The target is thioredoxin, a bacterial protein, and the binder is a nanobody, numbered sequentially along its chain.

Target sequence: MAQDAKYVTLTDSNFEQEVLKSDVPVLVDFWAAWCGPCRVIAPVIDELAEEFEGRAKVAKMDVDHNPQTPMAYGIRSIPTLLFFKDGQVVDQMIGGSPSMKKALAAKLEALTAQATA

Starting nanobody sequence: QVQLQESGGGLVQAGGSLRLSCTASGRISFISAMGWFRQAPGKDREFVAAIRSIGGDTDNAGSVKGRFTISRDNAKNTVYLQMNSLKPEDTAVYYCAALVPGEDNPGVDEYYWGQGTQVTVSS

Computed backbone of the complex, before any changes:
Amino acid sequence: MAQDAKYVTLTDSNFEQEVLKSDVPVLVDFWAAWCGPCRVIAPVIDELAEEFEGRAKVAKMDVDHNPQTPMAYGIRSIPTLLFFKDGQVVDQMIGGSPSMKKALAAKLEALTAQATA
Amino acid sequence: QVQLQESGGGLVQAGGSLRLSCTASGRISFISAMGWFRQAPGKDREFVAAIRSIGGDTDNAGSVKGRFTISRDNAKNTVYLQMNSLKPEDTAVYYCAALVPGEDNPGVDEYYWGQGTQVTVSS
């Protein structure tokens, strides 16, 4: 399903430009292909990326293939979701369930309201 | 808690082969996946290969495709890395890793790491 998704694929090379220098809030999903709970929330991440297109950036980083950034942010369990605003982590959610979309959307909505005000 | 024990590292000539093993022990109710990473001096850790416990799907880094094969023996909680056509660039400490469901948080998988085994490929 990622072929049509509106999320940004992050690497250690583009993290600064795509996340830290973003003009809008960014939700970063740290994940791995072999992680069961990560696969469970993948559809939620896809939905949020589409819903917030243009207002917030939804992005994913594969921690197995991008070792620098997860180490810098102390990512030891996955999925870990970090919320960025103005280049800083401002919120997080650790772990995932299929019912978490409402909580994630509420956090993103609050951040986009502050940014556009 | 899970302990990982690597074995099979050593010194080998370029073009040669080695087989690494990693056995998991401890409180093992389920392991989601096992795999191998490596770290050469002065470089970042690099993904090498992984295999899922259910279904047996595998993945290899592009730099080792066609040369390294990951496999497993679920009865022994052991994963293997067969390394063929070794190059000096494969010289590194090889770390076994496992993804294990969180004990108190079913919504996460947690990484466990072995202590590493040295592989040295001479030219």

Every structure and every effect on binding described here comes from computation; none has been measured in the laboratory.

## Design 1: Ser32→Tyr, Asp109→Glu, Tyr111→Asn

Engineered into the parent sequence, the Ser32→Tyr, Asp109→Glu and Tyr111→Asn swaps are predicted to loosen binding to the target by a wide margin, so the parent stays as it is. Ser32, in CDR1, makes only marginal contact with the target's Trp34. The two CDR3 residues do much more. Asp109 packs against Cys35 and Pro37, its side chain hydrogen-bonds to the backbone of Gly36, and its own backbone pairs with that of Ile78. Tyr111 packs on Val63 and Ile78 and hydrogen-bonds to Asp64. With all three swaps in place, the model no longer settles on a reliable docked arrangement, so the new contacts cannot be read. Asparagine lacks tyrosine's aromatic ring, which may contribute, but the three effects cannot be separated.

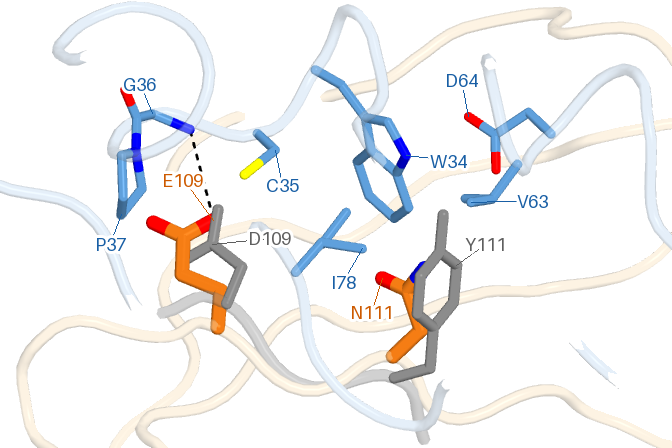
Asp109→Glu and Tyr111→Asn in close-up, with the old side chains in gray, the new ones in orange, and target residues Trp34, Cys35, Gly36, Pro37, Val63, Asp64 and Ile78 in blue. In every panel, a dashed line is a polar contact in that particular model; only those that persist from model to model count as bonds in the text.

## Design 2: Ser53→Trp, Gly102→Arg, Gly107→Tyr

Consider Ser53→Trp, Gly102→Arg and Gly107→Tyr, which together are predicted to improve binding; all three are carried into a new parent sequence. Position 53, in CDR2, has no steady contact with the target either before or after the swap. In CDR3, Gly102 also starts without a contact, and Arg102 only grazes the target's Ser77. The clearest change is at position 107. The backbone hydrogen bond with Gly96 survives, and the new tyrosine side chain packs over Gly96 and Ser97. Nearby, Val108 gives up its packing on Ile78. Glycine has no side chain to offer, so the aromatic surface of Tyr107 is a plausible source of the gain, though the swaps are not tested apart.

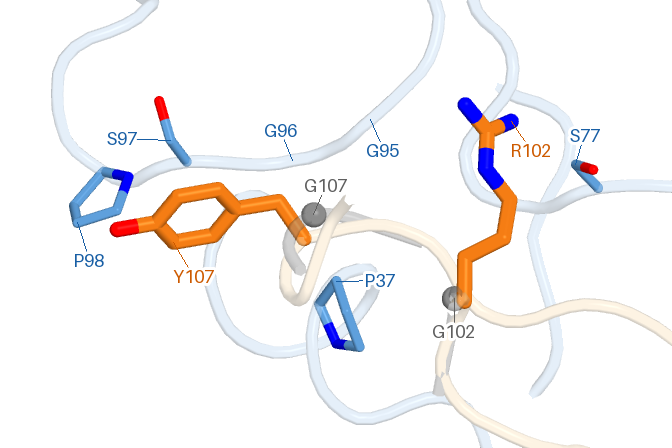
Gly107→Tyr and Gly102→Arg in close-up, beside target residues Pro37, Ser77, Gly95, Gly96, Ser97 and Pro98.

## Design 3: Arg52→Glu, Leu99→Phe, Tyr112→Asn

The Arg52→Glu, Leu99→Phe and Tyr112→Asn swaps leave the binder a much weaker one by prediction, and they are set aside. In the parent sequence, Arg52 of CDR2 packs on the target's Trp34 and lies close to Arg39, a residue of like charge. Leu99, in CDR3, packs on Trp34, Cys35 and Ile78, while Tyr112, also in CDR3, touches Arg76 only lightly. The altered binder has no dependable modelled pose, so none of the replacement contacts can be described. On charge alone, glutamate might seem the better neighbor for the target's Arg39, yet that simple argument does not rescue the combination. Which swap does the damage remains open.

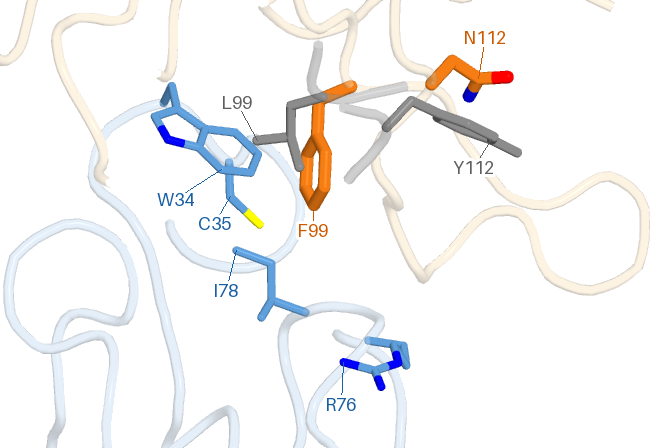
Leu99→Phe and Tyr112→Asn in close-up, with target residues Trp34, Cys35, Arg76 and Ile78.

## Design 4: Pro101→Arg

Once the Pro101→Arg variant is adopted, the binder is expected to hold the target more tightly, and the swap joins the parent sequence. Pro101 sits in CDR3 without a steady contact. Arg101 packs on the target's Pro37, and Tyr107 now also packs on Gly95. Arginine's side chain is much longer than proline's, which probably lets it reach a surface that proline leaves uncovered. Because this swap is made alone, the predicted gain belongs to it.

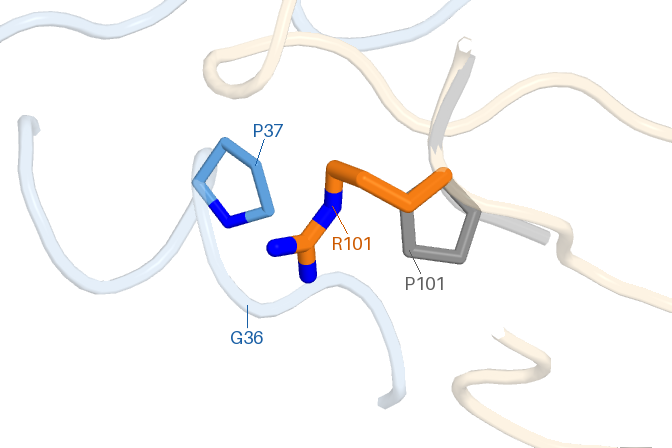
Pro101→Arg in close-up, next to target residues Gly36 and Pro37.

## Design 5: Ala33→Pro, Tyr107→Lys, Asp109→Glu

If Ala33→Pro, Tyr107→Lys and Asp109→Glu are introduced into the binder, binding to the target is predicted to weaken greatly, and the parent sequence is kept. In CDR1, proline packs on the target's Trp34 just as the binder's Ala33 does. In CDR3, Lys107 keeps the backbone hydrogen bond with Gly96 and most of tyrosine's packing along Gly95 to Ser97, loses Pro98, and adds a hydrogen bond to Ser97. Glu109 retains both of aspartate's hydrogen bonds but no longer packs on Cys35. Elsewhere, Glu110 gains contact with Ser77, while Arg101 leaves Pro37 and Tyr111 loses both its packing on Val63 and its backbone hydrogen bond with Arg76. Lysine has no aromatic ring to replace tyrosine's, which may matter here, but the losses are spread too widely to assign.

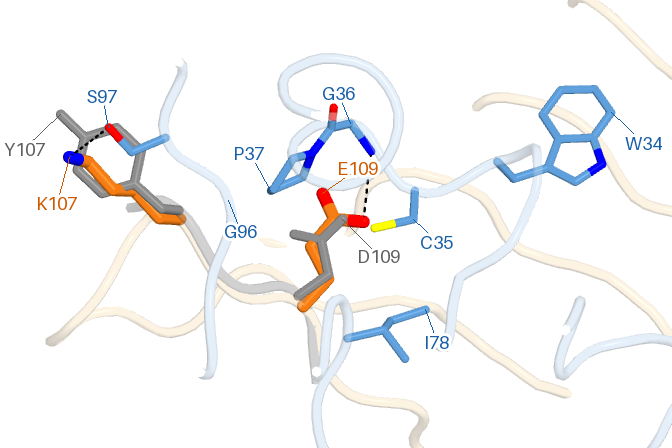
Tyr107→Lys and Asp109→Glu in close-up, with target residues Trp34, Cys35, Gly36, Pro37, Ile78, Gly96 and Ser97.

## Design 6: Arg52→Val, Leu99→Val, Tyr107→Phe

Introduce Arg52→Val, Leu99→Val and Tyr107→Phe, and what you get is a large predicted decline in binding; the parent sequence stands. Phe107, in CDR3, reproduces every listed contact of Tyr107, from Gly95 to Pro98, including the backbone hydrogen bond with Gly96. The differences lie elsewhere. Val52, in CDR2, still packs on the target's Trp34 but is no longer charged. Val99, in CDR3, keeps Trp34 and loses Cys35 and Ile78, probably because valine is smaller than leucine. In addition, Asp44 of the framework loses its packing on Pro67, and Asp109 loses its side-chain hydrogen bond to the backbone of Gly36.

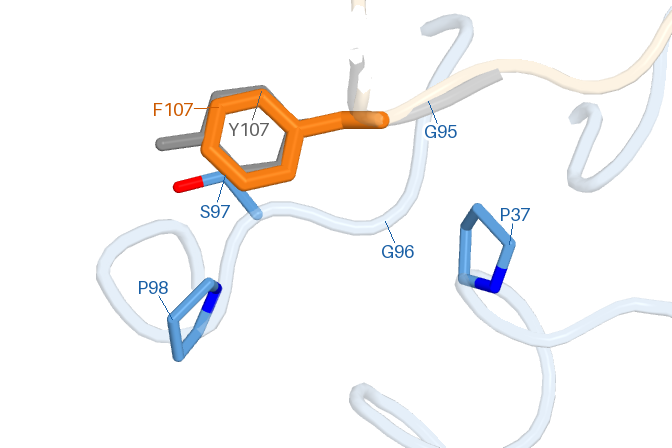
Tyr107→Phe in close-up, with target residues Pro37, Gly95, Gly96, Ser97 and Pro98.

## Design 7: Arg52→Thr, Glu110→Asn, Tyr111→Phe

Engineered into the parent sequence, the Arg52→Thr, Glu110→Asn and Tyr111→Phe swaps are predicted to loosen binding to the target, and none is retained. Thr52, in CDR2, only brushes the target's Trp34, where arginine packs firmly. In CDR3, Asn110 turns glutamate's light touch on Arg76 and Ser77 into a hydrogen bond with Ser77. Phe111 keeps tyrosine's packing on Val63 and Ile78 and its backbone hydrogen bond with Arg76, but loses the hydrogen bond to Asp64, as expected of a side chain without a hydroxyl group. Phe47 and Val108 gain some packing, while Asp109 loses Cys35 and its hydrogen bond to the backbone of Gly36. The combination hides each swap's share.

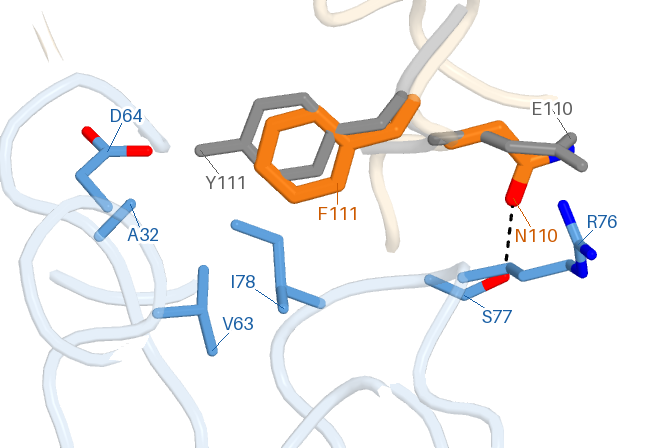
Tyr111→Phe and Glu110→Asn in close-up, with target residues Ala32, Val63, Asp64, Arg76, Ser77 and Ile78.

## Design 8: Tyr111→Met

Consider Tyr111→Met, which is predicted to worsen binding; the parent sequence is unchanged. In CDR3, Tyr111 packs on Val63 and Ile78 and hydrogen-bonds to Asp64. Met111 packs on Ile75 and Arg76 instead, keeping only the backbone hydrogen bond with Arg76. Methionine has neither tyrosine's ring nor its hydroxyl group, which likely explains the loss. As the only swap in the design, it shows that a flexible hydrophobic side chain is no match for tyrosine here, at least by computation.

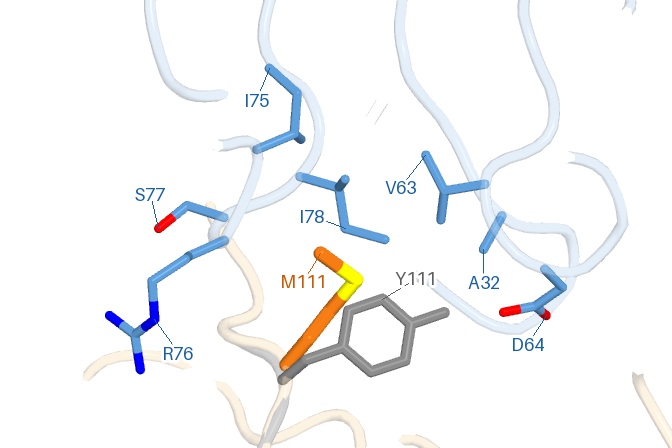
Tyr111→Met in close-up, with target residues Ala32, Val63, Asp64, Ile75, Arg76, Ser77 and Ile78.

## Design 9: Ser32→Gln

Ser32→Gln leaves the binder about equally good by prediction, so the parent sequence is not replaced. Position 32, in CDR1, grazes the target's Trp34 with either side chain. The one recorded gain is away from the swap, where Glu110 packs on and hydrogen-bonds to Ser77, with no visible benefit overall. A polar residue replaces another polar residue at the margin of the interface, which may be why so little changes.

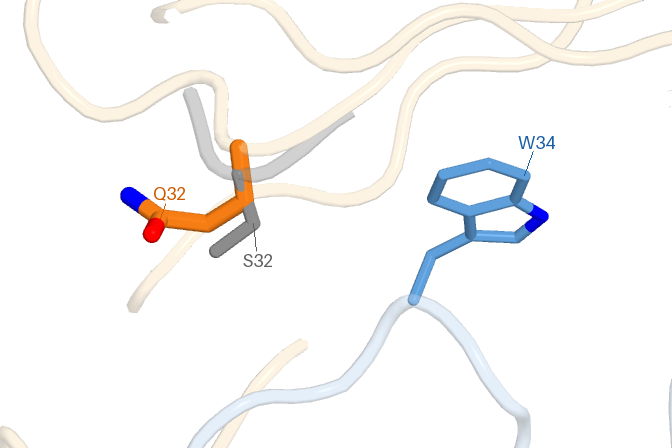
Ser32→Gln in close-up, with target residue Trp34.

## Design 10: Leu99→Ile, Arg101→Phe, Tyr107→Pro

Once the Leu99→Ile, Arg101→Phe and Tyr107→Pro variant is adopted, the binder is predicted to hold the target more loosely, and the parent sequence is retained. All three positions lie in CDR3. Ile99 keeps leucine's packing on Trp34 but loses Cys35 and Ile78. Phe101 packs on Pro37, as arginine does. Pro107 preserves the backbone hydrogen bond with Gly96 but trades the packing along Gly95 to Pro98 for contact with Pro37. The neighboring Pro106 picks up Gly95 and the target's Met100. Proline is smaller than tyrosine and not aromatic, so it may cover this loop less well, though the other swaps could contribute.

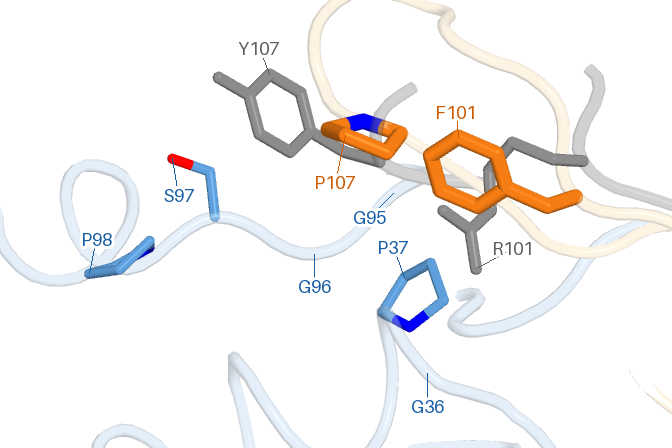
Tyr107→Pro and Arg101→Phe in close-up, with target residues Gly36, Pro37, Gly95, Gly96, Ser97 and Pro98.

## Design 11: Arg52→Val, Arg101→Asn

If Arg52→Val and Arg101→Asn are introduced into the binder, binding to the target is predicted to weaken greatly, and both arginines remain in the parent sequence. Val52, in CDR2, still packs on the target's Trp34. Asn101, in CDR3, barely reaches Pro37, where arginine packs, in keeping with its shorter side chain. Phe37 gains packing on Trp34 and Phe47 on Asp64, while Asp59 loses Trp34. These modest exchanges do not fully explain so large a predicted loss.

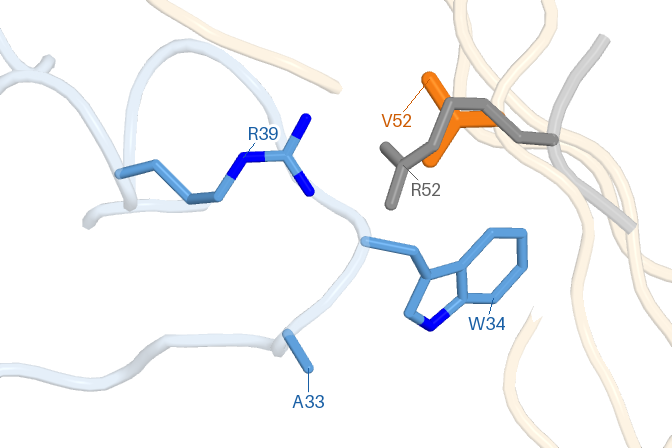
Arg52→Val in close-up, with target residues Ala33, Trp34 and Arg39.

## Design 12: Arg52→Met

Introduce Arg52→Met and what you get is a predicted decline in binding, so the parent sequence keeps its arginine. Met52, in CDR2, packs on the target's Trp34 as arginine does and adds packing on Arg39. Phe47 and Val108 gain contacts too, but Asp109 loses its hydrogen bond to the backbone of Gly36. Methionine removes a like charge near the target's Arg39, yet the prediction still favors arginine. The contacts at position 52 itself do not say why.

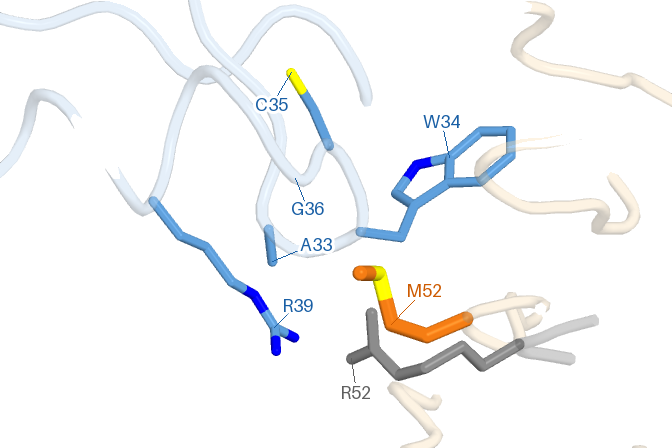
Arg52→Met in close-up, with target residues Ala33, Trp34, Cys35, Gly36 and Arg39.

## Design 13: Ala33→Gly, Val108→Ala

Engineered into the parent sequence, the Ala33→Gly and Val108→Ala swaps are predicted to tighten binding to the target, and both are carried forward. Each weakens its own contacts. Gly33, in CDR1, only skims the target's Trp34, and Ala108, in CDR3, replaces valine's packing on Ser77 and Ile94 with light touches spread over Pro37, Ser77, Ile78, Ile94 and Gly95. The gains appear elsewhere: Arg102 hydrogen-bonds to Ser77, Arg52 packs on Arg39, and Phe47 packs on Asp64, against the loss of Asp59 from Trp34. Smaller side chains may let neighboring residues settle better, but the pair is not separated.

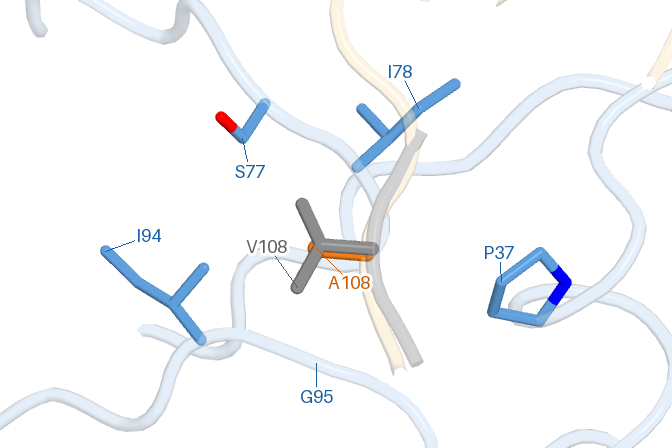
Val108→Ala in close-up, with target residues Pro37, Ser77, Ile78, Ile94 and Gly95.

## Design 14: Met34→Gly, Asp59→Asn

Consider Met34→Gly and Asp59→Asn, which are predicted to leave binding about where it was; the parent sequence stays in place. The binder's Met34, in CDR1, barely meets the target's Trp34, and glycine does the same. In CDR2, Asp59 lightly touches His65, whereas Asn59 lightly touches the target's Ala33. Asp109 loses its packing on Cys35. Both swapped residues sit at the edge of the contact surface, which probably accounts for the small effect.

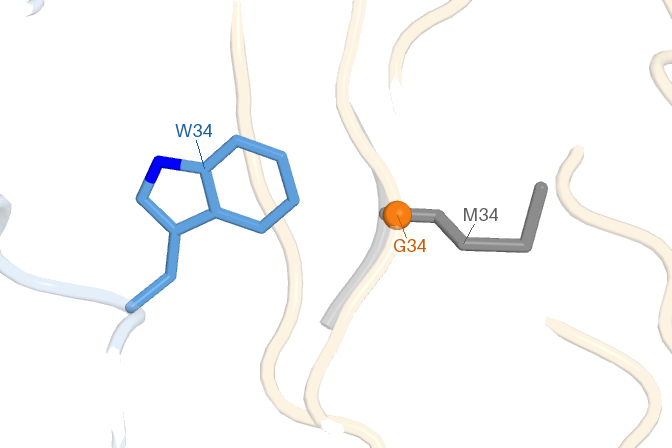
Met34→Gly in close-up, with target residue Trp34.

## Design 15: Arg102→Pro, Ala108→Ile

The Arg102→Pro and Ala108→Ile swaps leave the binder a weaker one by prediction, and the parent sequence is kept. In CDR3, Pro102 loses arginine's hydrogen bond to Ser77, as its nonpolar side chain would suggest. Ile108 packs on Ser77 and Ile94 more firmly than alanine does, but Asn105 loses its side-chain hydrogen bond to the backbone of Ile94. More hydrophobic contact at position 108 therefore does not offset the rest, although the two swaps cannot be judged separately.

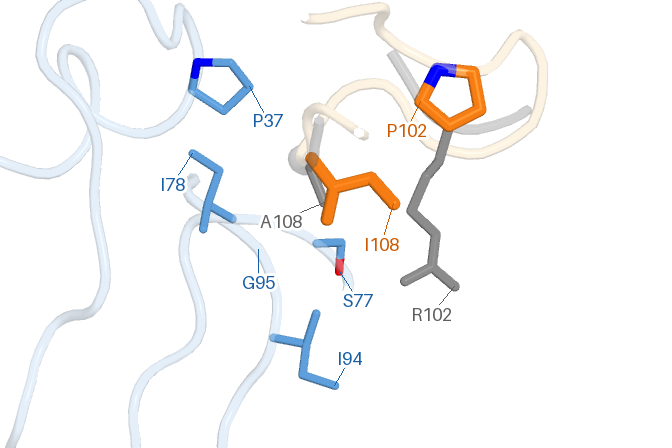
Ala108→Ile and Arg102→Pro in close-up, with target residues Pro37, Ser77, Ile78, Ile94 and Gly95.

## Design 16: Ala50→Val, Ala97→Leu

Once the Ala50→Val and Ala97→Leu variant is adopted, the binder is predicted to hold the target far more loosely, and the parent sequence is unchanged. Val50, in CDR2, packs on the target's Trp34 as alanine does, and Leu97, in CDR3, turns a faint touch on Trp34 into real packing. Meanwhile Asp109 loses both Cys35 and its hydrogen bond to the backbone of Gly36. The added bulk may disturb the surrounding contacts, at a cost greater than the extra packing repays.

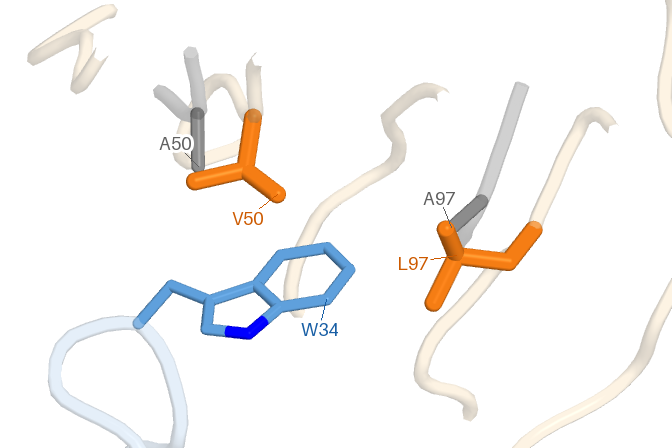
Ala50→Val and Ala97→Leu in close-up, with target residue Trp34.

## Design 17: Ser32→Tyr, Asp57→Ser, Tyr111→Met

If Ser32→Tyr, Asp57→Ser and Tyr111→Met are introduced into the binder, binding to the target is predicted to weaken greatly, and the swaps are dropped. Tyr32, in CDR1, touches only Trp34, losing serine's faint contacts with Gly36 and Pro37. Position 57, in CDR2, has no steady contact either way. In CDR3, Met111 keeps Val63 and gains a backbone hydrogen bond with Arg76, but loses Trp34, Ile78 and the hydrogen bond to Asp64. Arg52 gains a hydrogen bond to the backbone of the target's Ala33 but leaves Arg39; Arg101 leaves Pro37, and Asp109 leaves Cys35. Methionine's lack of a hydroxyl group fits the lost bond to Asp64, though not necessarily the whole decline.

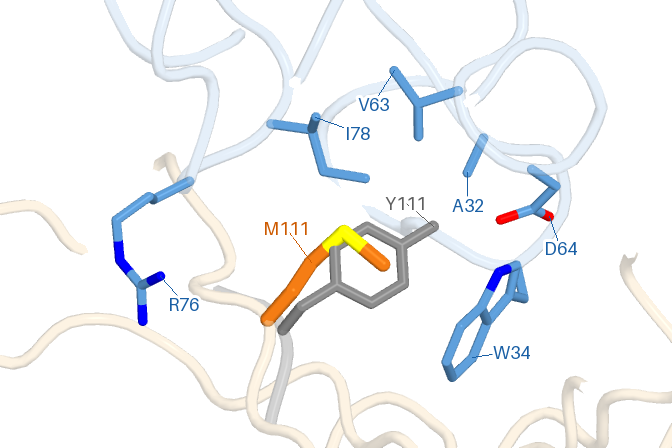
Tyr111→Met in close-up, with target residues Ala32, Trp34, Val63, Asp64, Arg76 and Ile78.

## The final sequence

The best sequence overall is the one formed in Design 13. It differs from the starting nanobody by Ala33→Gly, Ser53→Trp, Pro101→Arg, Gly102→Arg, Gly107→Tyr and Val108→Ala, and its predicted binding is far better.

Final nanobody sequence: QVQLQESGGGLVQAGGSLRLSCTASGRISFISGMGWFRQAPGKDREFVAAIRWIGGDTDNAGSVKGRFTISRDNAKNTVYLQMNSLKPEDTAVYYCAALVRREDNPYADEYYWGQGTQVTVSS

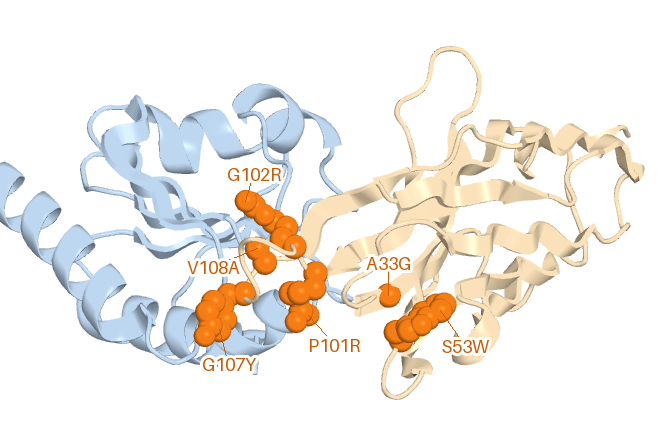
The whole final complex, with the target in pale blue, the binder in pale orange, and the side chains that differ from the start shown as orange spheres.

## What thioredoxin wants from this binder

The predictions favor a CDR3 that carries most of the interface, supported by CDR2 and the framework. At position 111 they favor tyrosine, which combines packing on Val63 and Ile78 with a hydrogen bond to Asp64; methionine alone is predicted to be worse, and asparagine and phenylalanine appear only in weaker combinations. Asp109 is best left alone, since it links Cys35, Gly36, Pro37 and Ile78, and both designs with glutamate there fare much worse, though never with glutamate as the only swap. Leu99 suits the hydrophobic patch of Trp34, Cys35 and Ile78; phenylalanine, valine and isoleucine all occur in losing combinations.

Long side chains are favored at two neighboring positions. Arg101, supported by a swap made alone, packs on Pro37, and Arg102 can hydrogen-bond to Ser77. A large aromatic residue seems to suit position 107, over the loop from Gly95 to Ser97, with tyrosine the only one found in an improved design. At position 108, small alanine accompanies a gain and isoleucine a loss, each alongside another swap.

In CDR2, Arg52 is worth keeping despite the nearby Arg39: methionine alone is predicted to weaken binding, and valine, threonine and glutamate do no better in combination. Extra bulk at positions 50 and 97, facing Trp34, is best avoided, at least as a pair. Positions 32, 34 and 59 look more tolerant, although tyrosine at 32 appears only in losing combinations. Phe37, Asp44 and Phe47 in the framework contact Asp64, His65, Pro67 and Gln68 and are never varied, so keeping them is the cautious choice. Above all, the predictions warn against counting contacts: several swaps that add packing at their own position still lose overall.